# A helical minibinder against a glyoxalase-related protein

A glutamine near the end of a helix marked this site, its polar side chain set between a tyrosine and a patch of leucines. It belonged to our target, a glyoxalase-related protein domain-containing protein from Alphaproteobacteria.

The target sequence: MSNSPTTAEEAKKQAKLLRSKLKDDGLEISHSKSLELIAQQYGFRDWNTMFARFGNRPTRAWQQGDRVSGLYLSQAFQAEIIAVKKLSDGTYRLTFQFDQPVDVITFEGMSNYRSRTSQVIGPDGTTREKTSDGRPHMILDI

The starting binder, 64 residues long: SPEKVSPEDHKILLSLFQILLEHMEKKGADPALIERFKRAIKIFKKTGSAELVKIAREIWQAAQ

Folding the sequences together gives this model.
């Protein structure tokens, strides 16, 4: 399940369409003017105010300090998100501080404990990377 | 007496309202709000009334 576009993303699309449509009709307006016009229709004084309200939220509700749970390499965990970075392809690099170290080796007689990991998480809360049997390396509970 | 927007603003705002109407229709907004928005655009197209800009804005915001 992917995240829906934010209000700010929708507004930017509307502003681009407005500029394009007006240019086709022989009337050029600046990018900033088009954003101002759109923001005013949404009830904001200007684009900066609208963007501050809608534009800094992650597509999902993840932010630094959030507490999350899920599976990491098939091991249950609870963690705090200590860093969030949006990547250019629409995914997020999240850094997790586990409440208890997670043993990432499931073979008997071997252990590899991690207290912290960084993973690239898609809009559905899963990693693109998968185990050989097709399970995502990490699956966040929503 | 009715206040009219400039001829340039009339062109700009008509294009803006058409884009917003298409968005309302694609999103499946409340049909009553879509009809009111269409009517406001129609009157604005004929008159250029600044009051209709305010009315269209209010209808748009109610649909969000």
């Amino acid at each position: 399940m992917s995240n829906s576009p934010t209000t700010a993303e929708e507004a930017k699309k509307q502003a681009k369409l407005l500029r394009s449509k007006l240019k086709d009709d022989g009337l050029e307006i600046s990018h900033s003017k088009s954003l101002e016009l759109i923001a005013q229709q949404y009830g904001f004084r200007d684009w900066n105010t609208m963007f501050a309200r809608f534009g800094n939220r992650p597509t999902r509700a993840w932010q630094q300090g959030d507490r999350v749970s899920g599976l990491y390499l098939s091991q249950a965990f609870q963690a705090e998100i200590i860093a969030v970075k949006k990547l250019s392809d629409g995914t997020y690099r999240l850094t997790f501080q586990f409440d208890q170290p997670v043993d990432v080796i499931t073979f008997e007689g071997m252990s590899n404990y991690r207290s912290r990991t960084s993973q690239v998480i898609g809009p559905d809360g899963t990693t693109r990377e998968k185990t050989s049997d097709g399970r995502p390396h990490m699956i966040l509970d929503i | 007496s009715p206040e009219k927007v400039s001829p340039e603003d009339h062109k700009i705002l008509l294009s803006l309202f058409q884009i917003l109407l298409e968005h309302m229709e694609k999103k499946g907004a409340d049909p009553a709000l879509i009809e009111r928005f269409k009517r406001a655009i129609k009157i604005f197209k004929k008159t250029g009334s600044a009051e209709l800009v305010k009315i269209a804005r209010e209808i748009w915001q109610a649909a969000q």

Every verdict on binding here came from scoring the interface of a predicted structure, so neither structures nor outcomes were measured.

That glutamine was Gln41 of the target. The binder's third helix met it and the neighbouring Tyr42, while the first helix lay across target Leu17, Leu18, Leu22 and Leu27. Each variant was built from, and compared with, the best design up to that point, which we will call the reference.

## The first helix and the leucine patch

We began with methionine in place of Leu16 on the binder's first helix, together with glutamine in place of Trp60 on its third. The modelled interaction got weaker. Leu16 had rested against target Leu18, Ile38 and Gln41, and Trp60 against target Gln41 and Tyr42. The variant could not be placed reliably. Losing a branched side chain or an aromatic ring could have loosened the fit, but the two effects could not be separated.

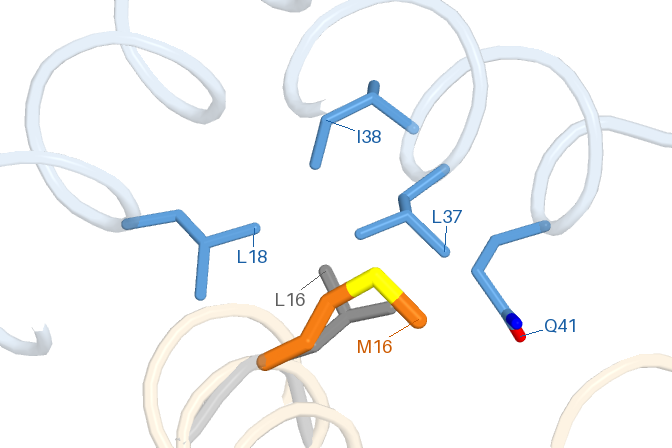
Methionine (orange) in place of binder Leu16 (gray), with target Leu18, Leu37, Ile38 and Gln41 in blue. Here and below, any dashes link polar atoms that lie close in one sampled model; the discussion ignores those that don't recur across predictions.

With proline in place of Leu13, the binder was predicted to bind far worse. That leucine had only grazed target Gln41, yet no dependable complex emerged without it. Proline lacks the backbone hydrogen that a helix needs for its hydrogen bonds, so the likely cause was distortion of the first helix.

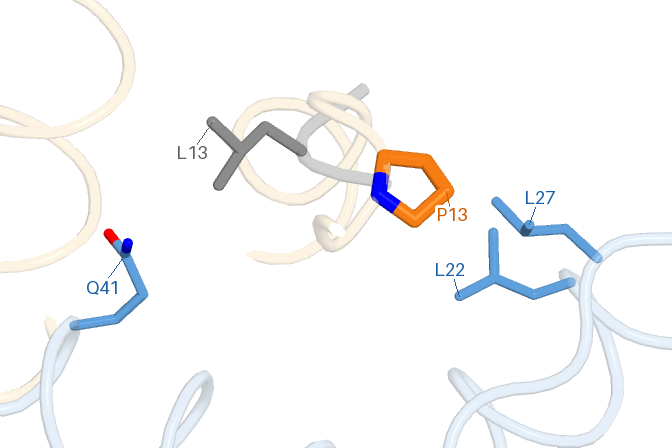
Proline in place of binder Leu13, shown with target Leu22, Leu27 and Gln41.

Valine in place of Ile19 was expected to help, and this variant became the reference. Both side chains sat against target Gln14, Leu17, Leu18 and Lys21. Some contacts elsewhere even disappeared, including a hydrogen bond from binder Arg57 to the backbone of target Gln40, so the contacts did not explain the gain. Perhaps valine, one carbon smaller, fitted a tight space more easily.

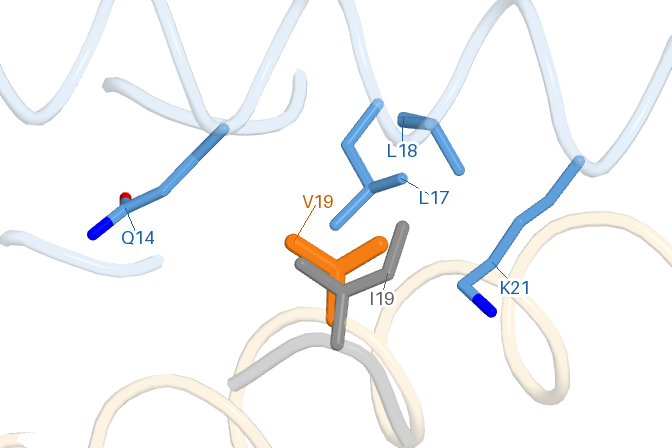
Valine in place of binder Ile19, among target Gln14, Leu17, Leu18 and Lys21.

Threonine in place of Ile12 made the modelled interaction much weaker. The isoleucine had leaned on target Leu22, whereas the variant had no trustworthy placement. Threonine branches as isoleucine does, but it is shorter and carries a hydroxyl, which a leucine surface probably could not compensate for the loss of water.

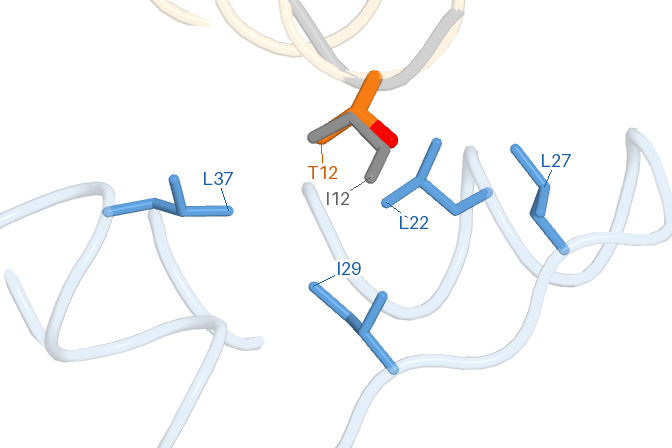
Threonine in place of binder Ile12, with target Leu22, Leu27, Ile29 and Leu37.

Next came phenylalanine in place of Val19, which was predicted to bind far worse. Valine had nestled among target Gln14, Leu17, Leu18 and Lys21, and with the ring present the binding arrangement became uncertain. Crowding would fit all three residues seen here, since the ranking fell as size rose from valine to isoleucine to phenylalanine.

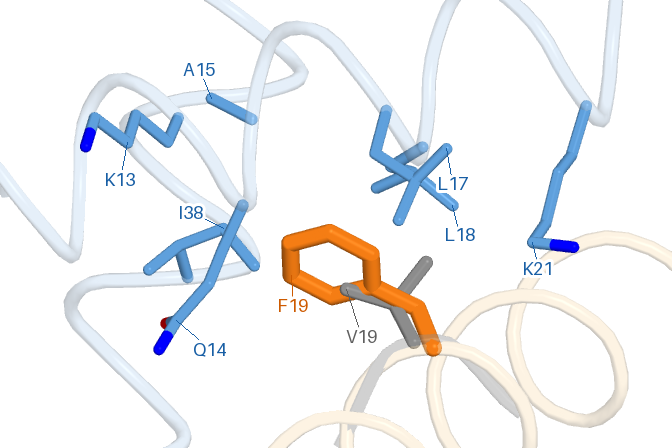
Phenylalanine in place of binder Val19, with target residues including Gln14, Leu17, Leu18 and Lys21.

Threonine in place of Ser15, combined with serine in place of Leu16, was expected to hurt badly. Thr15 kept the contact with target Leu22 and added Leu18 and Lys21, while Ser16 held on to target Leu18 but lost Gln41. New contacts elsewhere, such as binder Ile12 with target Leu37, did not make up the difference. The missing bulk of leucine was a plausible cause, though the threonine may have contributed.

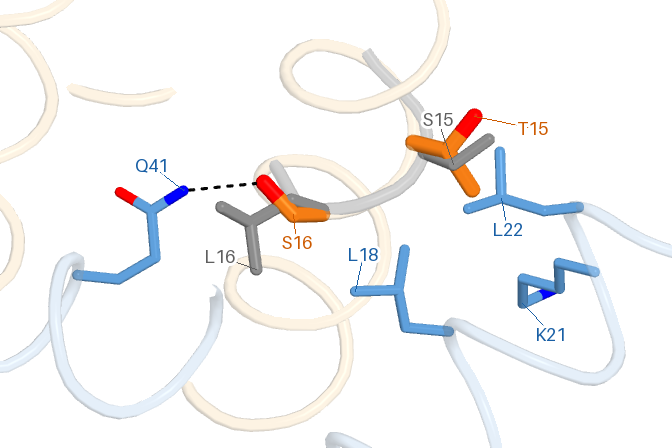
Threonine and serine in place of binder Ser15 and Leu16, beside target Leu18, Lys21, Leu22 and Gln41.

## Around the target's Gln41

Tyrosine in place of Leu13 strengthened the modelled interaction and was carried forward. In the reference, this first-helix leucine had no consistent partner on the target, whereas tyrosine brushed target Leu37 and Gln41. Such light contact offered only a partial explanation. The longer side chain may have covered the edge of the site while, unlike proline, preserving the helix.

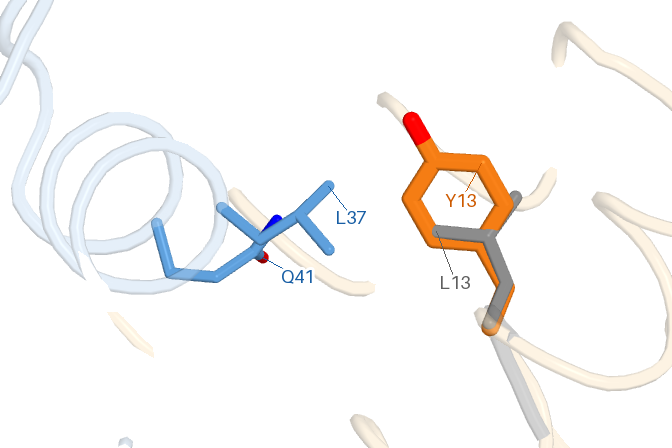
Tyrosine in place of binder Leu13, near target Leu37 and Gln41.

On the third helix, threonine in place of Arg57 gave a variant predicted to bind worse. Arginine had lain along target Gln40 and Gln41. Threonine still touched Gln41 and even formed a hydrogen bond with it, but no longer reached Gln40. Apparently the new bond was worth less than the reach of a long, flexible side chain.

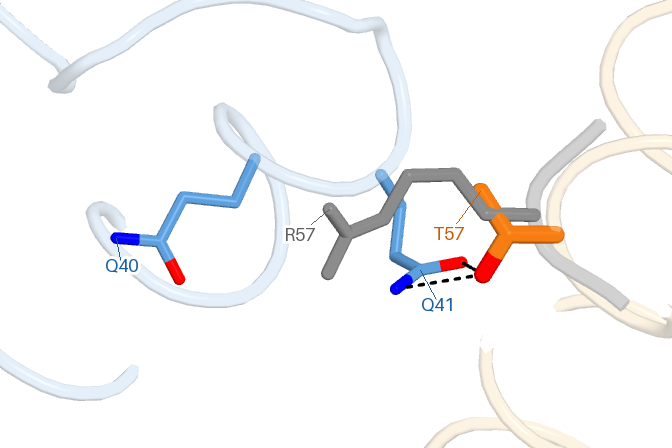
Threonine in place of binder Arg57, opposite target Gln40 and Gln41.

## Beside the target's Lys21

Predicted binding became far worse with aspartate in place of Ser15. The small first-helix serine had sat against target Leu22, and the variant yielded no convincing complex. A carboxylate is costly to bury beside a leucine, and repulsion from the nearby target Asp25 may have added to that cost.

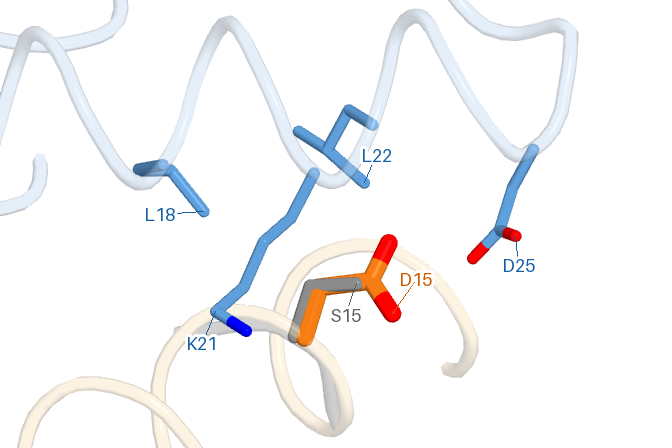
Aspartate in place of binder Ser15, with target Leu18, Lys21, Leu22 and Asp25.

What about asparagine in place of Ser15, along with lysine in place of His23? The modelled interaction got much weaker. Asn15 touched target Lys21 and Leu22 and hydrogen bonded to Asp25. Two turns along the helix, His23 had bonded to target Gln14, whereas Lys23 bonded to target Tyr42. These contacts did not explain so large a drop, and neither change could be blamed alone.

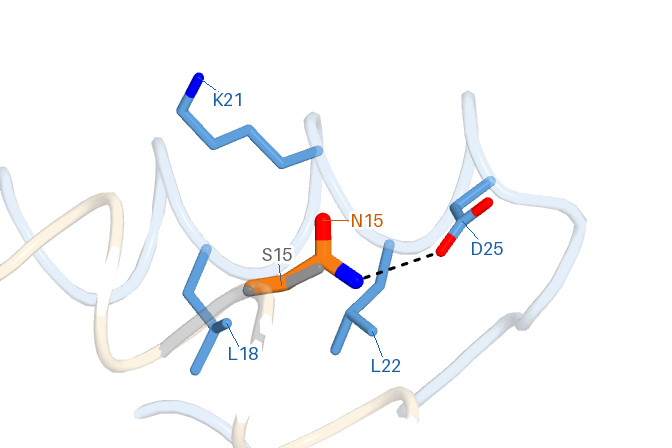
Asparagine in place of binder Ser15, alongside target Leu18, Lys21, Leu22 and Asp25.

Arginine in place of Glu22, also on the first helix, was expected to hurt. The glutamate had formed a salt bridge with target Lys21. Arginine settled against target Leu17 instead, and binder Val19 lost touch with the lysine as well. Reversing the charge presumably turned an attraction into a repulsion.

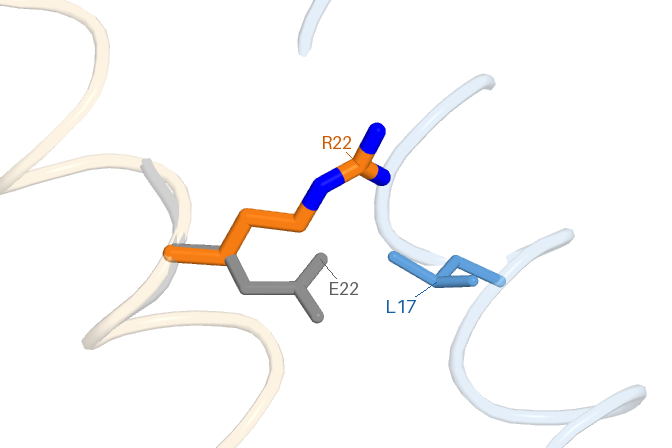
Arginine in place of binder Glu22, next to target Leu17.

## The third helix and the target's Gln40 to Tyr42

Tyrosine in place of Arg57 greatly weakened the modelled interaction. Where arginine had followed target Gln40 and Gln41, no reliable contacts could be assigned to tyrosine. Taken with the threonine variant, this suggested a need for both length and flexibility, or possibly for the positive charge that both replacements lacked.

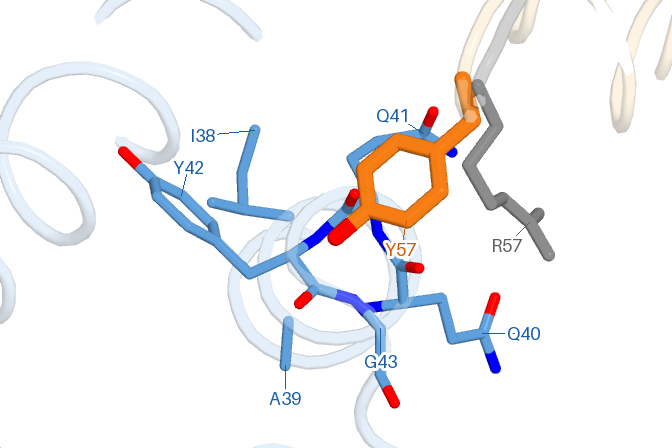
Tyrosine in place of binder Arg57, with the target stretch from Ile38 to Gly43.

A variant with glutamine in place of Phe17 and phenylalanine in place of Trp60 was predicted to bind better, and both changes entered the reference. Binder position 17, on the first helix, made no lasting target contact before or after. Phe60 lay against target Gln41 and Tyr42 just as tryptophan had, while binder His23 gained a hydrogen bond to target Thr6 and packing against Thr6 and Gln14. The smaller ring may have let the binder settle differently, but neither change was tested alone.

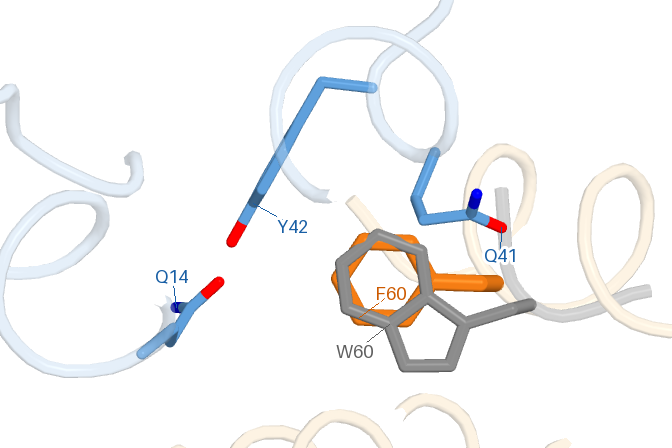
Phenylalanine in place of binder Trp60, with target Gln14, Gln41 and Tyr42.

## The target's amino terminus and the centre of the site

Methionine in place of Leu16, paired with arginine in place of Lys27, left predicted binding worse. Met16 added target Leu37 and Ile38 to the existing contacts with Leu18 and Gln41. Lys27, late in the first helix, had made hydrogen bonds to target Ser4 and a salt bridge with target Glu10, none of which arginine maintained. Binder His23 also stopped packing against target Thr6. The lost polar contacts were a reasonable suspect, although methionine had now appeared in two lower-ranked variants.

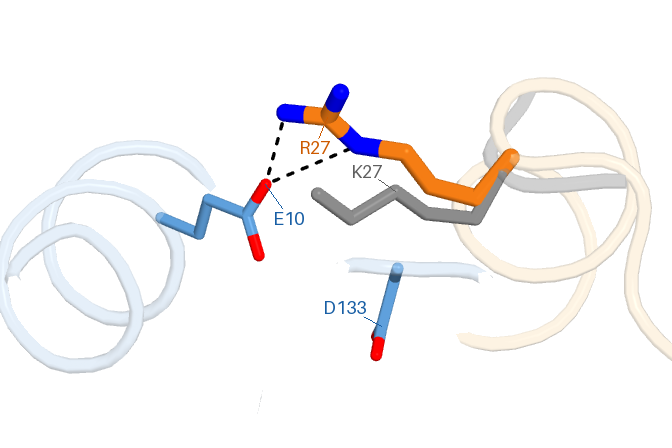
Arginine in place of binder Lys27, shown with target Glu10 and Asp133.

Histidine in place of Leu16 was expected to hurt severely. It kept the leucine's contacts with target Leu18 and Gln41, reached Leu37 and hydrogen bonded to Gln41, but the whole binder shifted. Binder Asp9 gained a salt bridge with target Lys33, while binder Glu8, Ile12 and Val19 parted from target Leu27, Leu22 and Gln14, respectively. A flat, polar ring probably suited this hydrophobic centre poorly.

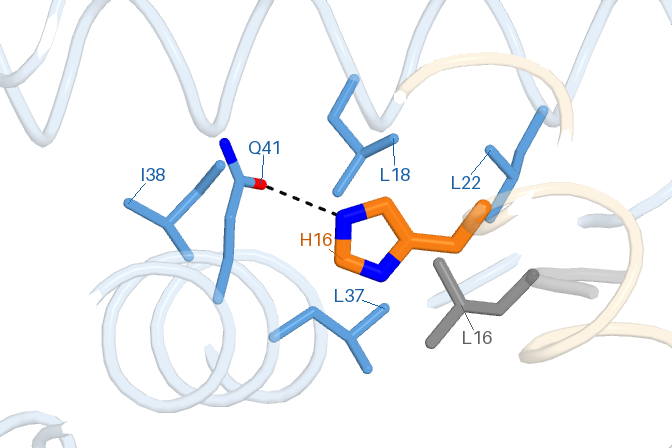
Histidine in place of binder Leu16, among target Leu18, Leu22, Leu37, Ile38 and Gln41.

With histidine in place of Gln64, at the binder's tail, the modelled interaction got weaker. Both residues touched target Tyr42, but glutamine's hydrogen bond to target Thr6 gave way to packing and a backbone hydrogen bond with target Ser4. Binder His23 also left target Thr6 and Gln14 for Glu10, suggesting that the change disturbed a shared polar network.

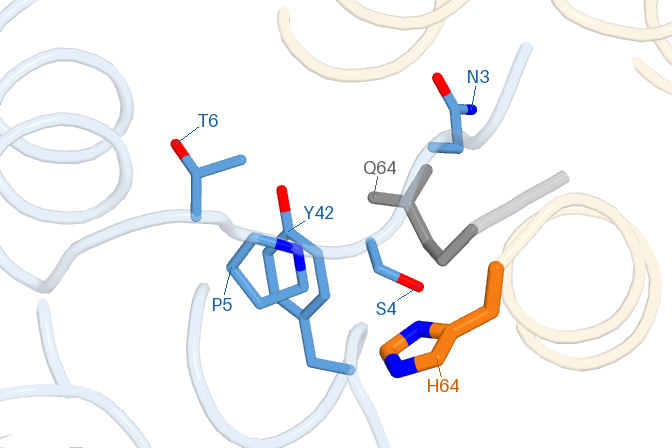
Histidine in place of binder Gln64, with target Asn3, Ser4, Pro5, Thr6 and Tyr42.

## The whole interface

The best design carried tyrosine in place of Leu13, glutamine in place of Phe17, valine in place of Ile19 and phenylalanine in place of Trp60. It was predicted to bind far better than the start, and its interface was modelled with confidence.

Its sequence: SPEKVSPEDHKIYLSLQQVLLEHMEKKGADPALIERFKRAIKIFKKTGSAELVKIAREIFQAAQ

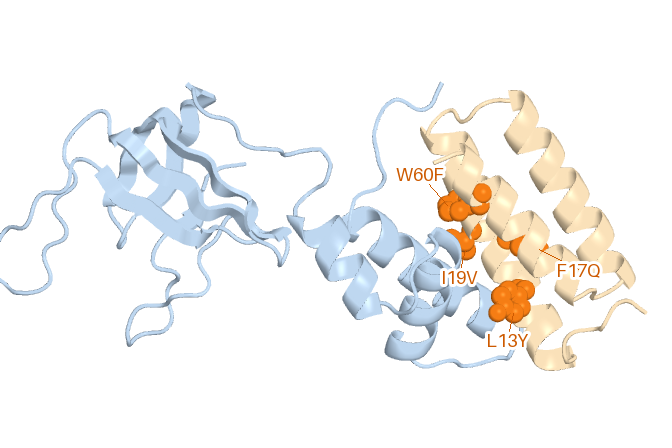
The final complex, with the target pale blue, the binder pale orange and the side chains that differ from the start as orange spheres.

So what did this target want from a binder? Against its leucine patch, the predictions favored aliphatic side chains on an unbroken helix: isoleucine at binder position 12, leucine at 16 and a compact valine at 19. A small, neutral serine at 15 and tyrosine at the rim, at 13, completed that face.

Around target Gln41 and Tyr42, they favored a binder with a long arginine at 57 and an aromatic ring at 60, supported by Gln61, which was never varied. The preferred polar border paired binder Glu22 with target Lys21, binder Lys27 with target Ser4 and Glu10, and binder His23 and Gln64 with target Thr6. The evidence for positions 23, 27 and 60 came only from combined changes.

The predictions argued against proline within the first helix, polar residues at 12 or 16, negative charge at 15, bulk at 19, positive charge at 22, and a short or rigid side chain at 57. They also gave little reason to trade established packing for an extra hydrogen bond.